# Side-chain replacements in a minibinder against GrpE

The target was the nucleotide exchange factor GrpE from a Bacteroidota bacterium.

Target sequence: MSKKTKPAQTMGSPAGYLPEETKTAIEAAAQQAENETPAPSQETDPAEVNALRQEVEQLRAQIAKAPASLEDQINYFKRKQDLITRLNGISNSIFLLEKHGEDVRKEAEEDVFASEVFALKLSAKKGYSSEEDIFKFRNPAVISELISFVLARMQEKREAIEQEIAA

Starting binder sequence: DDDDDELIIIVIMAIALAHQRLQRTGDPEEAFEAGREYIRDAFRKLGISEDDPRYQRAMEDFRELFERMVRRLQ

All structures and effects on binding were computed predictions, not measurements.

## Trial 1: Asp1Trp and Arg57Trp

With Asp1Trp and Arg57Trp, computed binding went down sharply. Binder Asp1 had grazed target Arg86 and Lys157, while binder Arg57 had lain against target Arg153 and formed a salt bridge with Glu156. The variant could not be placed reliably, so the effect of either bulky ring remained unclear.

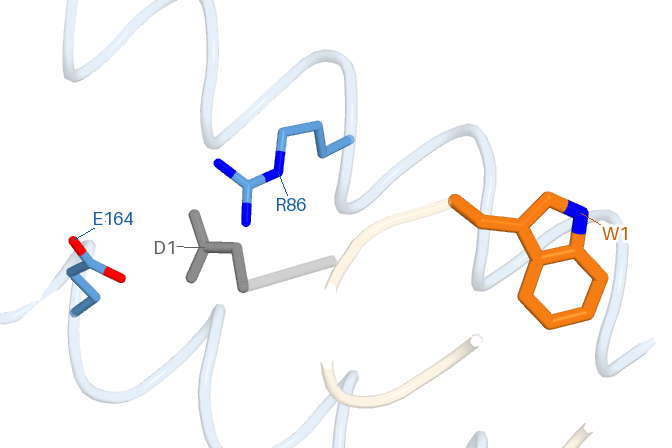
Asp1Trp, overlaid on the earlier pose near target Arg86 and Glu164, with the old side chain gray, the new one orange and target residues blue. These views use one predicted model apiece and draw its polar contacts as dashes; a bond that most other predictions lack is treated as absent in the text.

## Trial 2: Ala16Ser and Met69Asp

Ala16Ser with Met69Asp was predicted to be severely damaging. Binder Ala16 had rested against target Phe135 and Phe137, and binder Met69 against target Val142. No dependable complex emerged, but burying a charged aspartate beside valine would plausibly be costly.

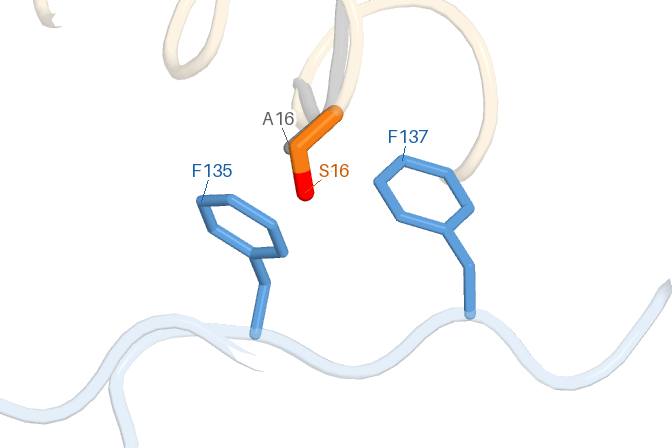
Ala16Ser, overlaid on the earlier pose beside target Phe135 and Phe137.

## Trial 3: Ile8Asp and Arg72Trp

Computed binding fell steeply after Ile8Asp and Arg72Trp. Binder Ile8 had leaned on target Arg153, and binder Arg72 had met target Ala141 while pairing with Glu145. Tryptophan could not supply that salt bridge, although the variant's uncertain placement left the cause unresolved.

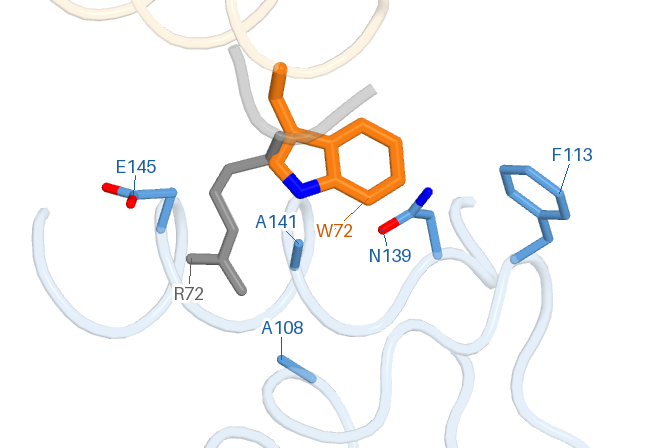
Arg72Trp with target residues including Asn139, Ala141 and Glu145.

## Trial 4: Leu65Phe and Met69His

Leu65Phe and Met69His together were predicted to be highly damaging. On the binder's third helix, Leu65 had nestled among target Glu145, Leu146 and Phe149, while Met69 had covered target Val142. Crowding by phenylalanine or the polarity of histidine may have disturbed this patch, but no reliable arrangement was available to check either idea.

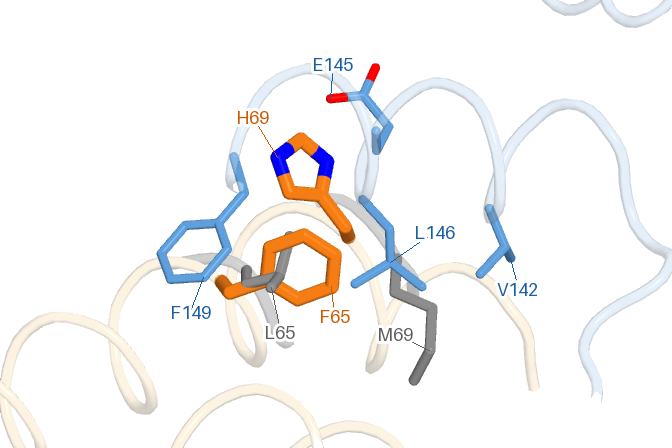
Leu65Phe and Met69His with target Val142, Glu145, Leu146 and Phe149.

## Trial 5: Ile8Gln and Ile15Val

Ile8Gln with Ile15Val sent computed binding far down. These isoleucines on the binder's first helix had contacted target Arg153 and Leu146, respectively. Both replacements reduced nonpolar surface, a possible cause, though the variant's position on the target was uncertain.

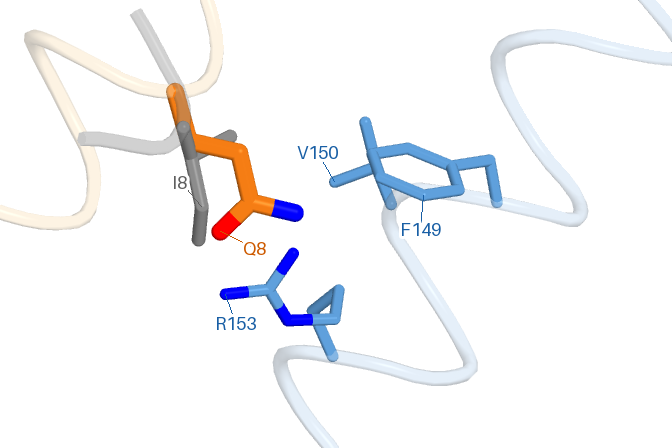
Ile8Gln with target Phe149, Val150 and Arg153.

## Trial 6: Asp1Lys and Asp2Gln

Asp1Lys and Asp2Gln lowered computed binding, and the starting sequence remained the working design. Binder position 1 lost its faint contact with target Arg86 and Lys157, while position 2 had no lasting partner before or after. Making the binder's tip less negative may have weakened its attraction to those basic residues.

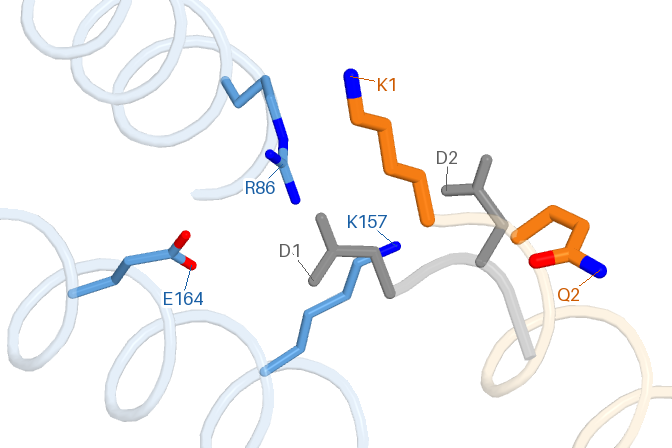
Asp1Lys and Asp2Gln with target Arg86, Lys157 and Glu164.

## Trial 7: Asp1Ser and His19Tyr

Computed binding went up with Asp1Ser and His19Tyr, and both entered the working design. Binder Ser1 grazed the same residues as the aspartate had. Binder His19 had reached only target Phe137, whereas tyrosine engaged Phe135, Phe137 and Val142. The larger ring probably suited this hydrophobic cluster, although its effect was not isolated.

Nearby, binder Ile12 gained target Leu122 and binder Ile15 gained target Phe137, while binder Ile12 and Met13 both left target Phe135.

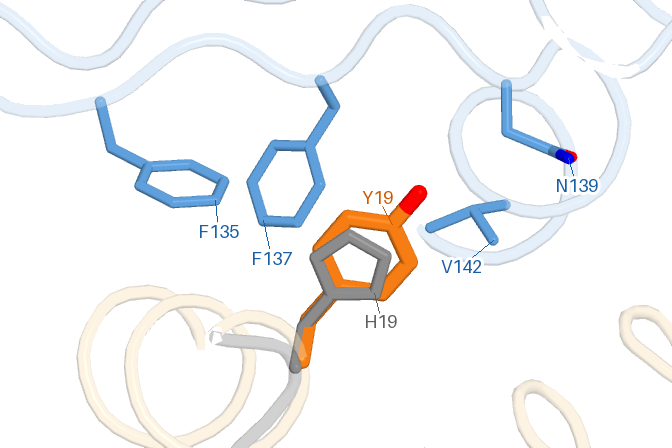
His19Tyr with target Phe135, Phe137, Asn139 and Val142.

## Trial 8: Ala16Gly and Glu37Gln

Ala16Gly and Glu37Gln were predicted to be tolerated, but were not carried forward. Glycine only skimmed target Phe135 and Phe137, where alanine had fitted closely, and binder position 37 stayed out of contact. Binder Ile15 lost target Phe137 and binder Tyr19 lost target Phe135, but binder Met13 and Leu17 settled against the latter ring, perhaps compensating.

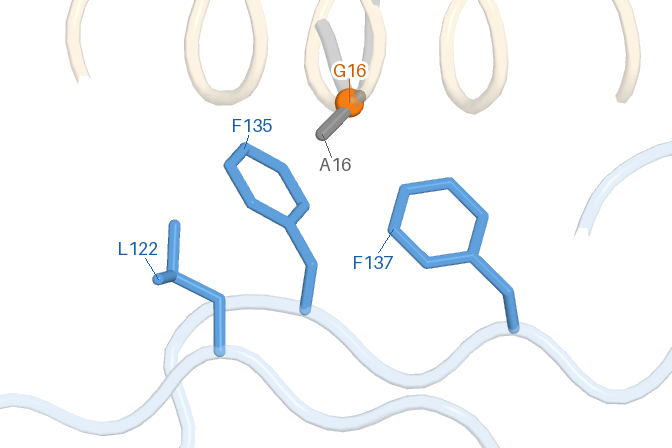
Ala16Gly with target Leu122, Phe135 and Phe137.

## Trial 9: Arg68Gln and Leu73Met

Arg68Gln and Leu73Met brought a large drop in computed binding. Binder Arg68 had lain along target Glu145 and binder Leu73 against target Val142; their successors scarcely reached those partners. Contacts also shifted on the binder's first helix: Ile12, Ile15 and Tyr19 lost target Leu122, Phe137 and Phe135, respectively, while Met13 and Leu17 gained target Phe135. Neither replacement could be blamed alone.

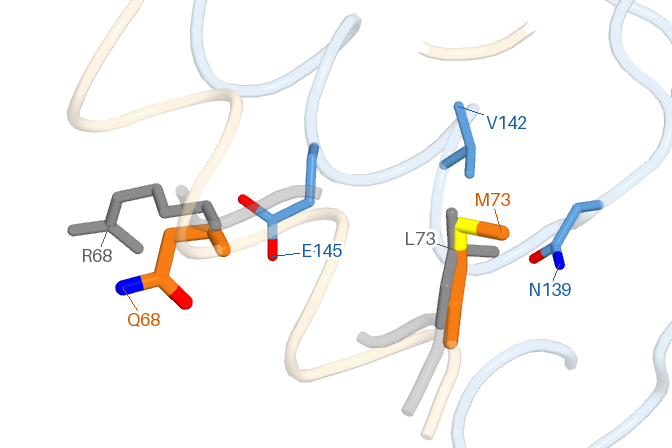
Leu73Met and Arg68Gln with target Asn139, Val142 and Glu145.

## Trial 10: Ile9Ala and Met69Ile

Ile9Ala with Met69Ile was predicted to be advantageous, and the pair joined the working design. Binder position 9 had no persistent target contact in either form. Binder Ile69 kept methionine's contact with target Val142 and added Glu145. A branched, less flexible hydrophobic side chain may have fitted this helical surface better, though a contribution from Ala9 could not be excluded.

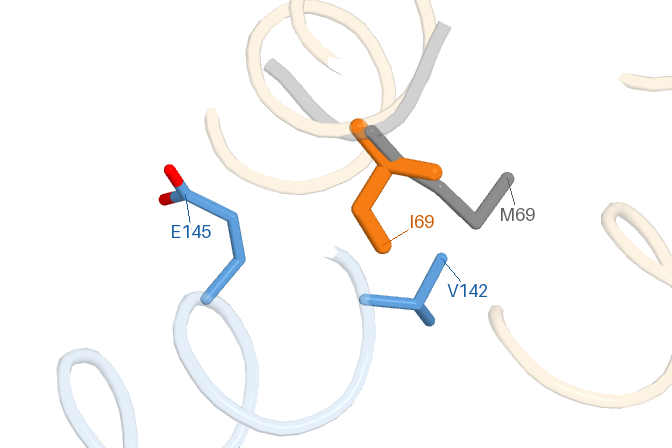
Met69Ile with target Val142 and Glu145.

## Trial 11: Ile15Tyr and Arg68Asn

After Ile15Tyr and Arg68Asn, computed binding went down. Binder Tyr15 kept target Leu146 but exchanged Phe137 for Val142, hydrogen bonding to its backbone. Binder Asn68 stayed against target Glu145 and also formed a hydrogen bond.

Binder Ile8, Ile12 and Met13 gained hydrophobic contacts, but binder Tyr19 lost target Phe135 and binder Ile69 lost target Glu145. The new hydrogen bonds possibly failed to repay the altered packing and the cost of stripping water from polar groups.

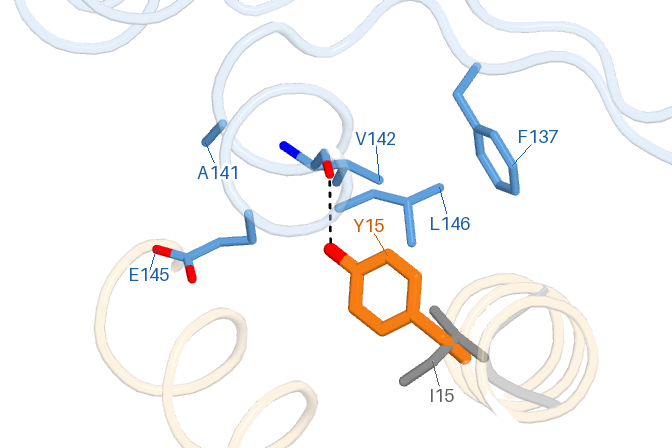
Ile15Tyr with target residues including Phe137, Val142 and Leu146.

## Trial 12: Leu7Trp and Tyr19Asn

Leu7Trp with Tyr19Asn was predicted to be damaging. Binder position 7 remained without a steady partner, while Asn19 retained target Phe137 but gave up Phe135 and Val142. The decline came despite a new salt bridge between binder Arg68 and target Glu145, supporting the inference that tyrosine's broad ring mattered.

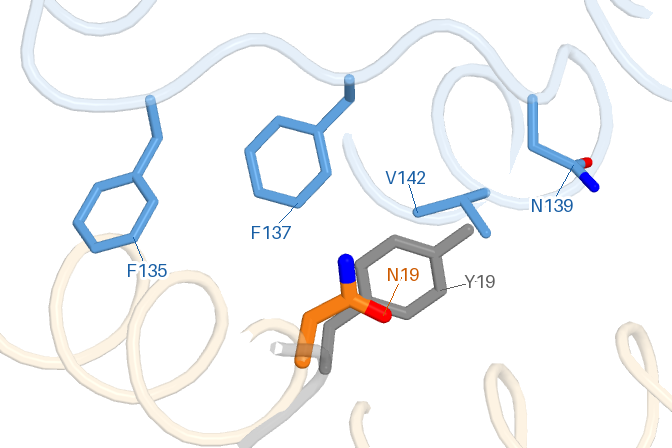
Tyr19Asn with target Phe135, Phe137, Asn139 and Val142.

## Trial 13: Arg57Lys and Leu73Val

Arg57Lys and Leu73Val left computed binding about level and were not kept. Binder Lys57 lost arginine's packing against target Arg153 and its salt bridge to Glu156, yet remained near Arg153's like charge. Binder position 73 only brushed target Asn139 and Val142, before and after. Binder Arg68 gained a salt bridge to target Glu145, possibly offsetting the losses.

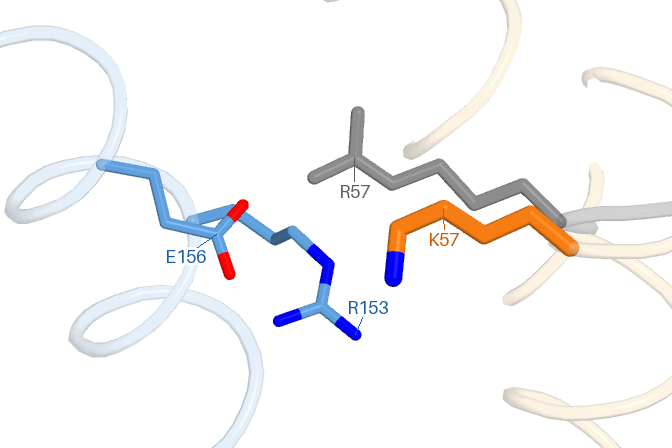
Arg57Lys with target Arg153 and Glu156.

## Trial 14: Asp4Glu and Arg57Lys

Computed binding held steady with Asp4Glu and Arg57Lys, so the working design stood. Binder Glu4 just reached target Lys157, where the shorter aspartate had made no regular contact. Binder Lys57 again lost the bridge to target Glu156, this time with no new bridge elsewhere, suggesting that this pairing contributed little.

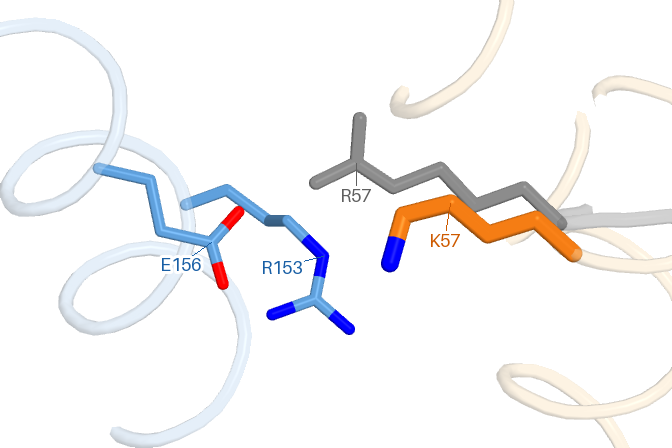
Arg57Lys beside target Arg153 and Glu156.

## Trial 15: Leu7Tyr and Asp61Gln

Leu7Tyr and Asp61Gln were predicted to be tolerated, and were not adopted. Binder position 7 still had no stable contact. Binder Gln61 stayed against target Phe149 but lacked aspartate's salt bridge to Arg153. Binder Ile15 and Arg57 lost their packing with target Leu146 and Arg153, respectively, perhaps balanced by a new bridge from binder Arg68 to target Glu145.

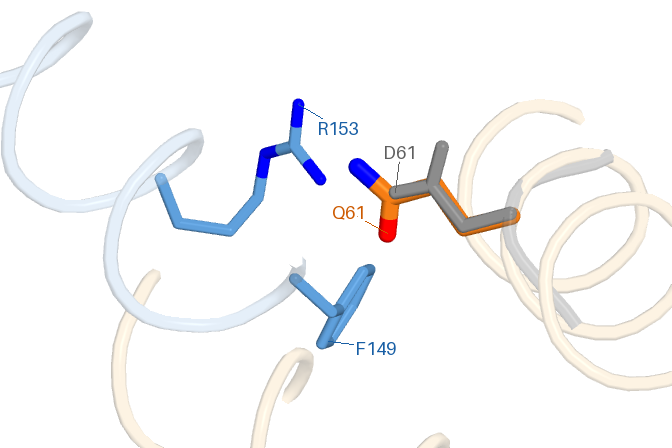
Asp61Gln with target Phe149 and Arg153.

## The design with Asp1Ser, Ile9Ala, His19Tyr and Met69Ile

The best design came from trial 10. Its interface was modelled with confidence, and its computed binding was far above that of the start.

Final binder sequence: SDDDDELIAIVIMAIALAYQRLQRTGDPEEAFEAGREYIRDAFRKLGISEDDPRYQRAMEDFRELFERIVRRLQ

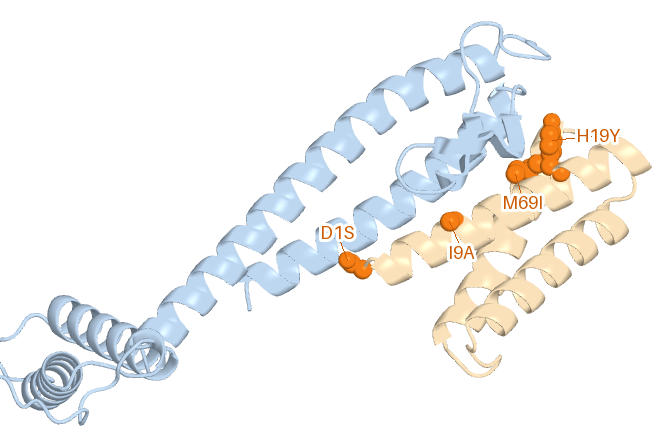
The final complex, with the target pale blue, the binder pale orange and side chains that differ from the start as orange spheres.

## What the predictions favored

The predictions favored a largely hydrophobic face on the binder's first helix. Val11, Ile12, Met13, Ile15 and a small residue at position 16 covered target Leu122, Ile134, Phe135, Phe137, Leu146 and Phe149. Binder position 19 appeared to prefer tyrosine, which spanned target Phe135, Phe137 and Val142. On the binder's third helix, aliphatic Leu65 and Ile69 suited the target surface from Val142 to Phe149.

Among the charged residues, binder Asp5 paired with target Lys157, and binder Arg68 and Arg72 met target Glu145. Every variant replacing either arginine fared worse, whereas the salt bridges from binder positions 57 and 61 seemed individually dispensable.

Because replacements came in pairs, the warnings remained inferences. The predictions argued against polar residues at binder positions 8 and 69, resizing Ile15, shrinking Tyr19, aromatic bulk at positions 57, 65 and 72, and a more positive amino terminus.